# Fitting an antibody to a Pelotomaculum potassium transport protein

An arginine sits in a loop of our target, among charged neighbours and near a small hydrophobic patch. The protein is the predicted NAD-binding component of a Kef-type K+ transport system from Pelotomaculum, and the binder is an antibody Fv.

Target sequence: MALVSLKPASVAFVQTLIEERDINLNLEELSLSEKSPIVGKELRESRIREKFGVLVLAIKRGEESIINPEPVEKLMAGDLLIVCGTAENLTSLEKVAAGE

Starting antibody: VH: DVQLQESGPSLVKPSQTLSLTCSVTGDSIADGIWSWIRKFPGNRLEYMGYVLSETSPDYNPSLKSRISITRDTSKNQYYLDLNSVTTEDTATYYCANEELEYWGQGTLVTVSA VL: DIVLTQSPATLSVTPGNSVSLSCRASQSVYFILHWYQQKSHESPRLLIKAASTRMSGIPSRFSGSGSGTDFTLSINSVETEDFGMYFCQQDYTFPQTFGGGTKLEIK

Predicted complex (target, then binder):
Amino acid sequence: MALVSLKPASVAFVQTLIEERDINLNLEELSLSEKSPIVGKELRESRIREKFGVLVLAIKRGEESIINPEPVEKLMAGDLLIVCGTAENLTSLEKVAAGE
Amino acid sequence: DVQLQESGPSLVKPSQTLSLTCSVTGDSIADGIWSWIRKFPGNRLEYMGYVLSETSPDYNPSLKSRISITRDTSKNQYYLDLNSVTTEDTATYYCANEELEYWGQGTLVTVSA
Amino acid sequence: DIVLTQSPATLSVTPGNSVSLSCRASQSVYFILHWYQQKSHESPRLLIKAASTRMSGIPSRFSGSGSGTDFTLSINSVETEDFGMYFCQQDYTFPQTFGGGTKLEIK
């Protein structure tokens, strides 16, 4: 976890949030199938955060990485979404990403 | 706080275009996604579609060839055009934000000869 | 489109009693189901988001549960202001769809 490189207050805040909320957060990669209904939509249009409770931290597109993607960033088939959320939330998003 | 208000005719003749305006106050429409929903007699609700600032709108496939949702950020308004209406398009029409949390009051549109 | 079936169509209850309203989806919507209340001559009001998250300002007597295809809205100790229509809505796939509603009325 890259949190060790952050300021001590930021690390303490994240640890407190996790412990007080009893939240199990996962970091995963989700591949976007060309069948996915969110392919061709902007990140804000996909409503990934609002609908699924999942944060998109980065998009890996070929050899490039788009860190903290802009809301207007278009999602493309073959994109790898680097995402953070609970296992349950990620499972539901994974089905959408696969086009299922 | 965000408020939405529908406006337009209450009576439209068959085969004409139903045109409605949603006026938004308390927030700019420029960075948002804005929706139209309708409620038929008998309490059936139908999501019609939305408009986005940077891409084409997206429409319920049941309406795809007849519907257009557009916007004018300078007036902070967005619009519904529904072509070739029939009496089956008689409904109360609502505008709403993306999450369907803030709704307008609704406007009844009757399609009748 | 995902079909949502609400039951019962009408539910008569004496104030003070508790009720449960059912919403069943034709396929899994996971937890991405919302509940609305609509009283006569009013716009729908979002009560519960994502199956179980009560919106700010909604009384604690309202609660939601369920996931997948089977969802329940519960109202503990119904009050006179609770009578009206209740709709479920899936937000998992476009287009979003709504159930046919349950009318909650005084017995």

Antibody residues are marked HC (heavy chain) or LC (light chain) and numbered sequentially along each chain; unmarked residues are the target's. Each mutant is compared with the template, the best design so far. Every structure and binding effect here comes from computation, not experiment.

## HC Y50→Q, HC L52→R, LC I32→L, LC Y92→R

Q: HC Y50 hydrogen-bonds to K41 and E45, HC L52 rests against E42, R44 and E45, and LC I32 and LC Y92 contact K51 and F52. What would you anticipate from replacing all four?

A: A large predicted decline, with no reliable pose. Disturbing both chains' contacts at once may be too much.

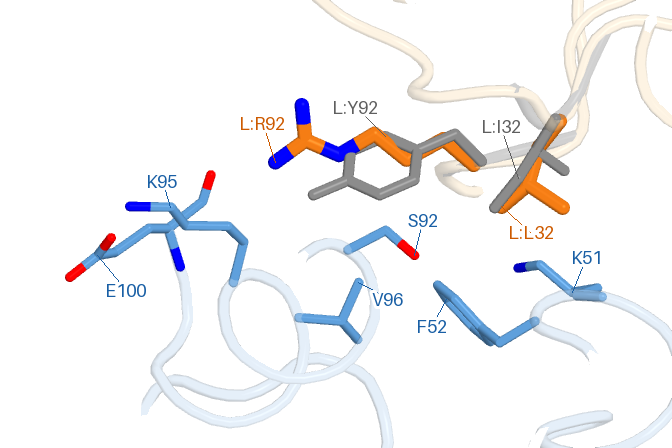
LC Y92→R and LC I32→L overlaid on the template's pose near K51 and F52, with old side chains gray, new ones orange and target residues blue. Dashes in these pictures mark polar contacts in a single prediction; a bond that most other predictions lack is treated as absent in the text.

## HC I33→L, HC P57→S, HC L100→F, LC Y30→F

Q: HC I33 touches E45 and LC Y30 lies against S92 and K95; the other two lack steady contacts. Better binder, worse or equivalent?

A: Better, by prediction, and this becomes the template. HC L33 meets R47, HC S57 grazes E45, LC F30 keeps tyrosine's contacts, and HC F100 stays uninvolved. HC E99 gains a salt bridge to R47, which may explain the improvement.

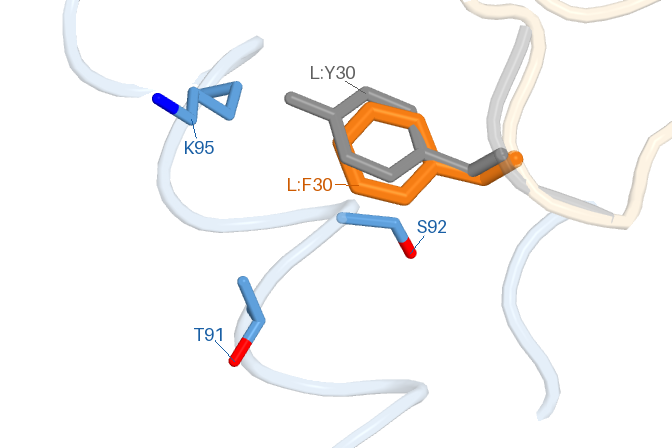
LC Y30→F beside T91, S92 and K95.

## HC S53→Q, LC F31→M, LC I32→W, LC K49→Y

Q: LC I32 sits against K51 and F52, while HC S53 brushes R44, LC F31 brushes E88 and N89, and LC K49 brushes E50. How does this mutant bind?

A: Far more weakly in the model, without a dependable pose. Tryptophan may overfill isoleucine's space, though it is not tested alone.

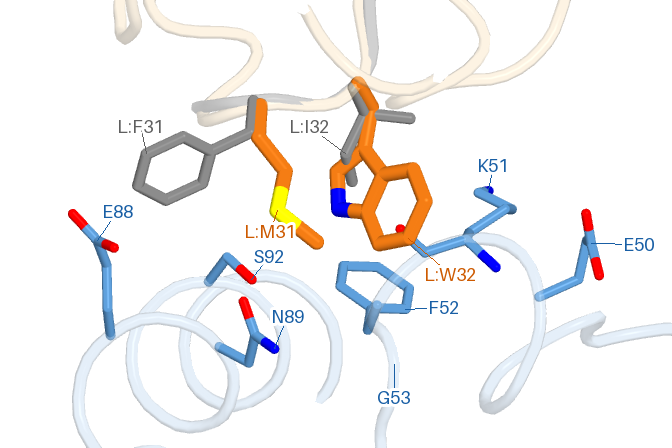
LC I32→W and LC F31→M overlaid on the template's pose near K51, F52 and N89.

## HC L52→Q

Q: Imagine changing only HC L52, which leans on R44 and E45. How would affinity compare?

A: Predicted affinity is much lower, and the pose is uncertain. Glutamine is similarly bulky but polar, so it probably packs poorly against those side chains' carbon stems.

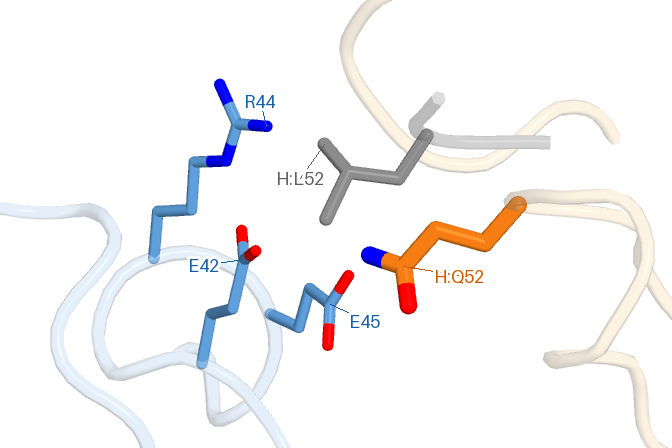
HC L52→Q beside E42, R44 and E45.

## HC S56→A, HC E98→T, LC F31→Y, LC Y92→L

Q: HC E98 salt-bridges R47 and LC Y92 covers F52 and V96; the other two only skim the target. Does this version improve binding?

A: No, predicted binding declines. LC Y31 adds hydrogen bonds to N89 and the F52 backbone, but LC L92 misses V96. HC T98 still touches R47, yet both HC salt bridges to it vanish, plausibly outweighing the gains.

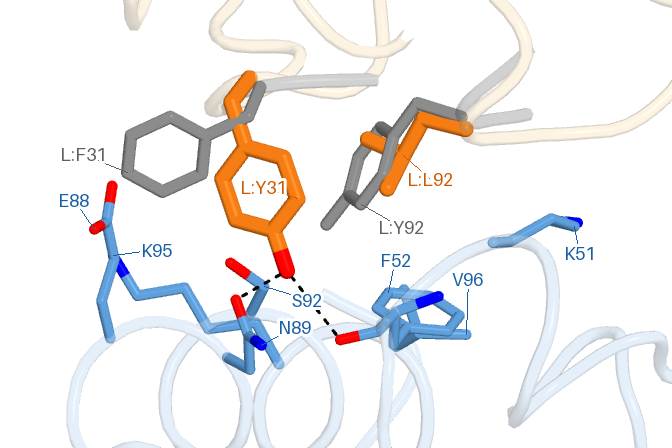
LC Y92→L and LC F31→Y near F52, N89 and V96.

## HC L52→A, HC F100→L, LC L33→F

Q: HC L52 lies against R44 and E45, while HC F100 and LC L33 make no lasting contact. What outcome would you expect?

A: A predicted improvement, and all three are carried forward. HC A52 makes a backbone hydrogen bond to R44, HC L33 gains R44 and E45, and HC S56 hydrogen-bonds to E42. Alanine, unlike glutamine, may let the loop settle closer, though the other substitutions could help indirectly.

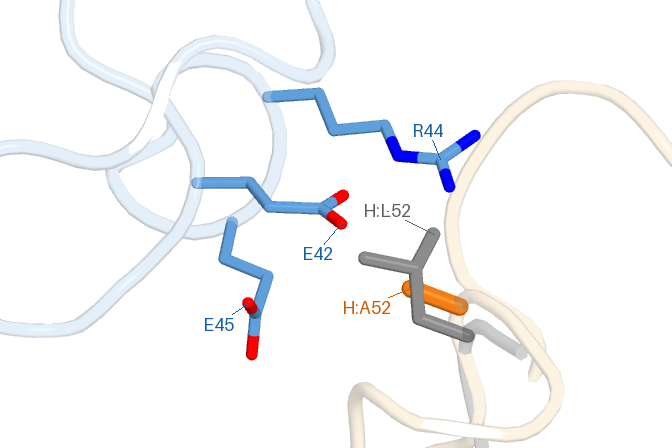
HC L52→A beside E42, R44 and E45.

## HC G32→E

Q: HC G32 just grazes R44. Is glutamate better, worse or equivalent?

A: Better in the model, giving a new template. HC E32 still only grazes R44, and HC L33 loses R47, so contacts do not explain the gain. Longer-range attraction to R44 is one possibility.

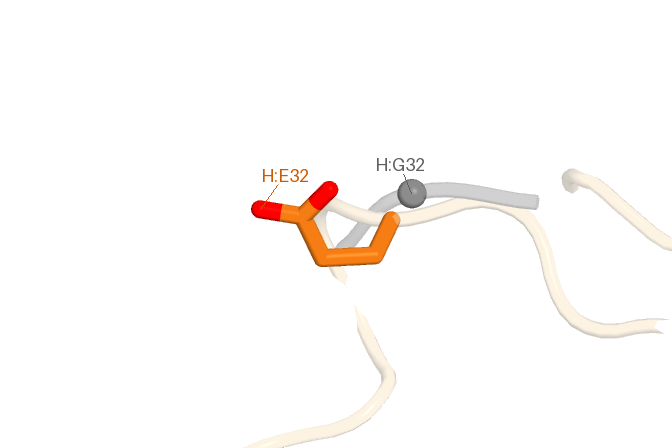
HC G32→E, with no target residue close enough to draw.

## HC D31→F

Q: HC D31 also lies at the edge of R44. How does the phenylalanine mutant bind?

A: About as well as the template, by prediction, so it is not kept. HC F31 hardly reaches R44, although HC A52 picks up E45. This position seems peripheral.

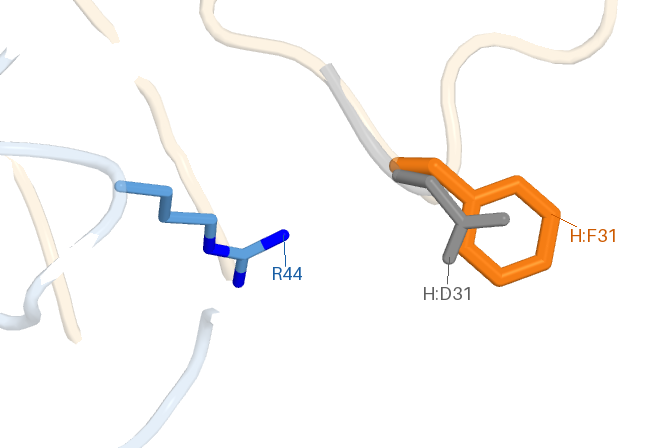
HC D31→F beside R44.

## HC D58→V, HC E98→H, LC Y92→Q

Q: HC D58 pairs with K41, HC E98 pairs with R47, and LC Y92 covers F52 and V96. With these replaced, how would affinity compare?

A: Computed affinity is far lower, and no convincing pose emerges. Removing two salt bridges and an aromatic contact together is the likely cause.

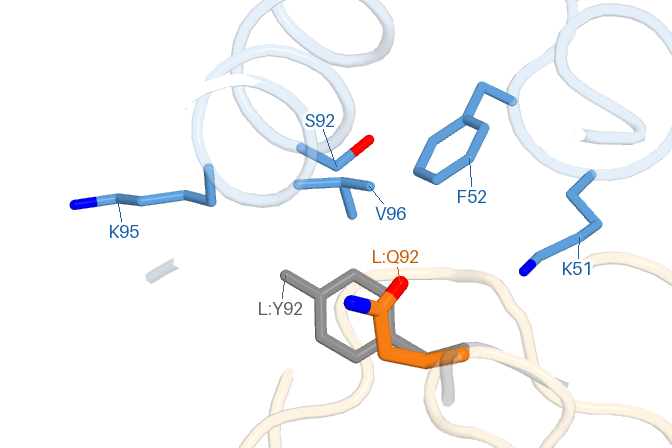
LC Y92→Q overlaid on the template's pose near K51, F52 and V96.

## HC A30→M, LC F31→Y, LC I32→T

Q: HC A30 makes a backbone hydrogen bond to R44, LC F31 now rests on F52 and N89, and LC I32 on K51 and F52. Do the substitutions improve binding?

A: No, modelled binding declines. HC M30 keeps its bond, LC Y31 shifts to E88, and LC T32 hydrogen-bonds to the K51 backbone. Both LC positions leave F52, and LC D91 loses its bond to K51, probably a poor trade.

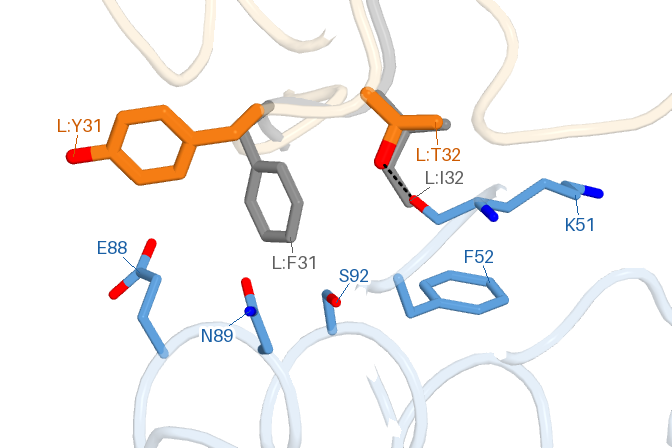
LC F31→Y and LC I32→T near K51, F52 and E88.

## HC L33→E, HC Y50→D, HC E99→Q, LC F30→D

Q: HC L33 and HC Y50 both touch E45, HC E99 salt-bridges R47, and LC F30 meets S92 and K95. What would you anticipate here?

A: A steep predicted decline, with no trustworthy pose. New acids near E45 may be repelled, while R47 loses a charged partner.

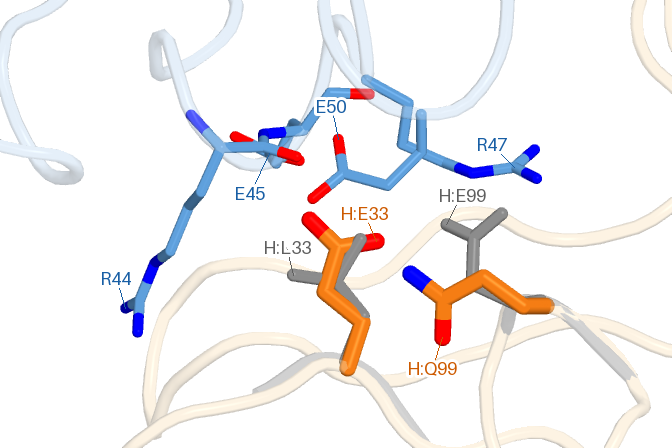
HC E99→Q and HC L33→E overlaid on the template's pose near R44, E45, R47 and E50.

## HC D58→S, LC F31→I, LC Y92→H

Q: HC D58 pairs with K41, and LC F31 and LC Y92 both contact F52. Is this mutant better, worse or equivalent?

A: Much worse by prediction, with its placement unresolved. It probably sacrifices both the salt bridge and hydrophobic cover around F52.

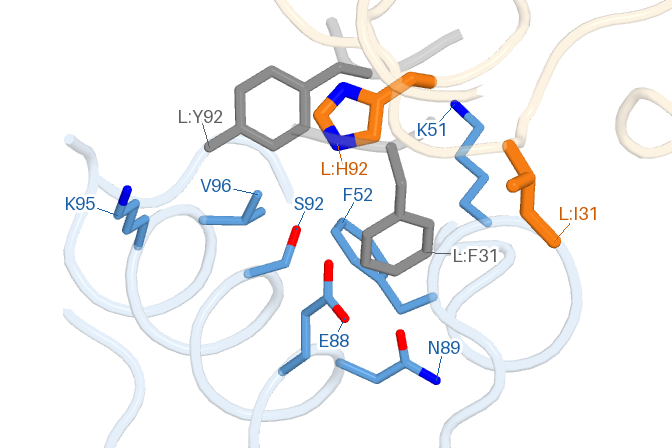
LC Y92→H and LC F31→I near F52, N89 and V96.

## HC D58→Q

Q: Here only HC D58, the salt-bridge partner of K41, changes. How does the mutant bind?

A: More weakly than the template, the model says. HC Q58 makes only glancing contact with K41, suggesting that a neutral amide cannot replace the negative charge.

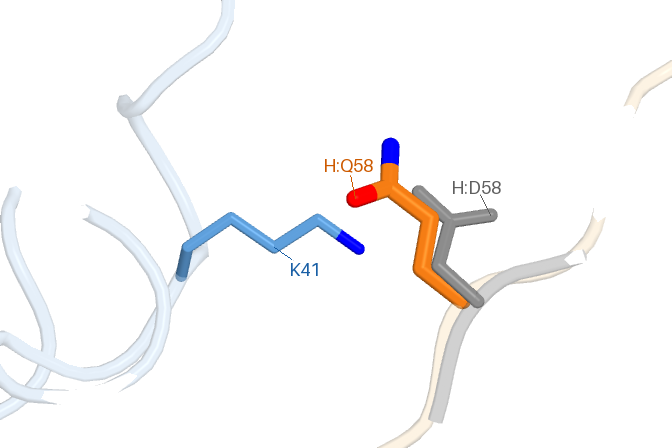
HC D58→Q beside K41.

## LC D91→L

Q: LC D91 salt-bridges R47 and makes a backbone hydrogen bond to K51. Imagine leucine there: how would affinity compare?

A: Predicted affinity is far lower, with no settled pose. Leucine offers the arginine neither charge nor side-chain hydrogen bonds, so this pairing appears central.

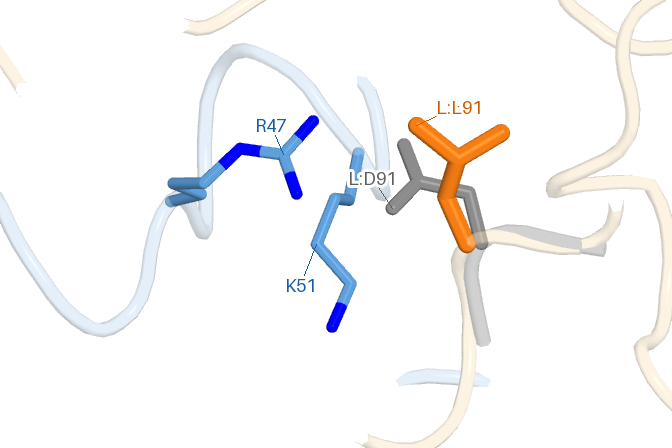
LC D91→L overlaid on the template's pose near R47 and K51.

## HC S56→D, HC S57→L, LC D91→Y

Q: HC S56 hydrogen-bonds to E42, HC S57 skims E45, and LC D91 holds R47. Does replacing them improve binding?

A: No, predicted binding falls sharply and the pose is unreliable. R47 again loses an acid, and HC D56 may also repel E42.

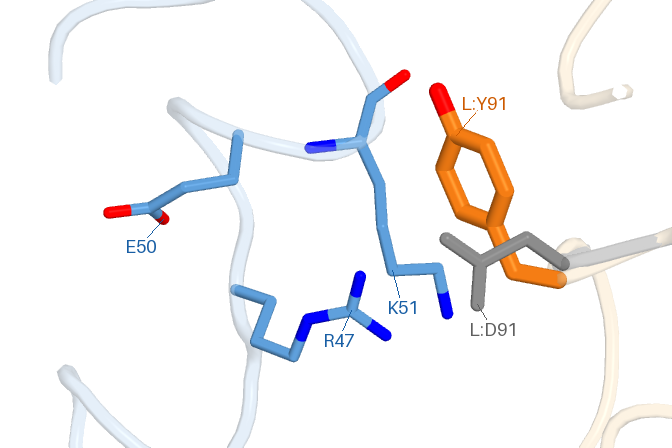
LC D91→Y overlaid on the template's pose near R47, E50 and K51.

## HC Y50→R, HC E99→Q, LC Y92→D

Q: HC Y50 hydrogen-bonds to E45, HC E99 pairs with R47 close to E50, and LC Y92 covers F52 and V96. What outcome would you expect?

A: A large predicted decline, without a clear pose. Any attraction between HC R50 and E45 is probably outweighed by losing a salt bridge and placing a charge against the hydrophobic patch.

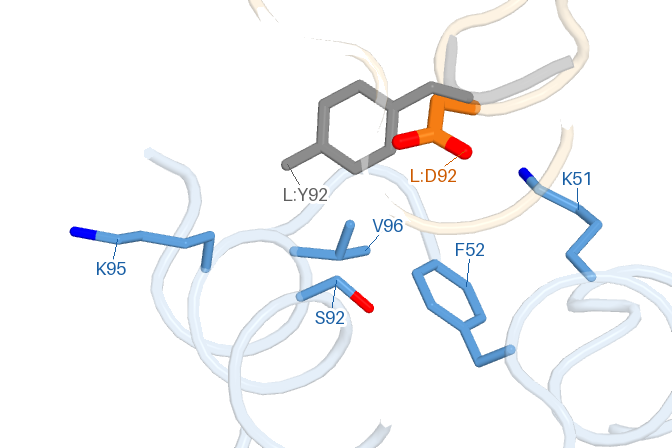
LC Y92→D overlaid on the template's pose near K51, F52 and V96.

## The resulting design

The best design is the template produced by HC G32→E. It also carries HC I33→L, HC L52→A, HC P57→S, LC Y30→F and LC L33→F, with HC L100 restored. It is predicted to bind far better than the start, through a confidently modelled interface.

Final antibody: VH: DVQLQESGPSLVKPSQTLSLTCSVTGDSIADELWSWIRKFPGNRLEYMGYVASETSSDYNPSLKSRISITRDTSKNQYYLDLNSVTTEDTATYYCANEELEYWGQGTLVTVSA VL: DIVLTQSPATLSVTPGNSVSLSCRASQSVFFIFHWYQQKSHESPRLLIKAASTRMSGIPSRFSGSGSGTDFTLSINSVETEDFGMYFCQQDYTFPQTFGGGTKLEIK

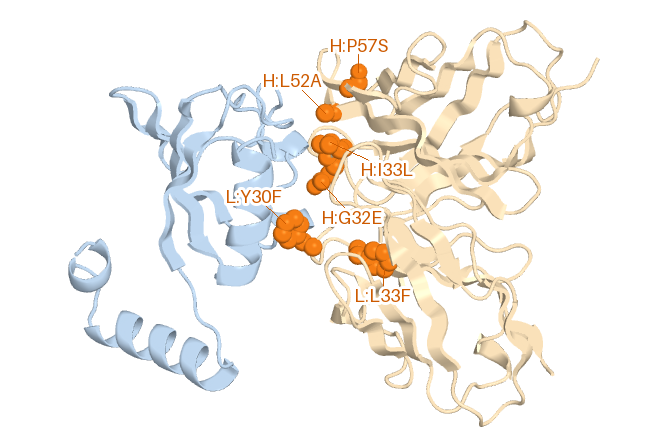
The final complex, with the target pale blue, the binder pale orange and side chains that differ from the start as orange spheres.

## What this target wants

The predictions favor acids facing the target's basic loop residues: LC D91, HC E98 and HC E99 around R47, and HC D58 opposite K41. Single substitutions support LC D91 and HC D58 directly.

They also favor hydrophobic cover for F52 from LC F31, LC I32 and LC Y92, with LC F30 against S92 and K95, although this evidence comes from combined substitutions. Along E42, R44 and E45, the preferred arrangement has a small residue at HC position 52, packing from HC L33, and hydrogen bonds from HC Y50 and HC S56.

The models argue against neutralizing the partners of R47 or K41 and against glutamine at HC position 52. More tentatively, they disfavor acids directly facing E42 or E45, and polar replacements around F52, even ones that add a hydrogen bond.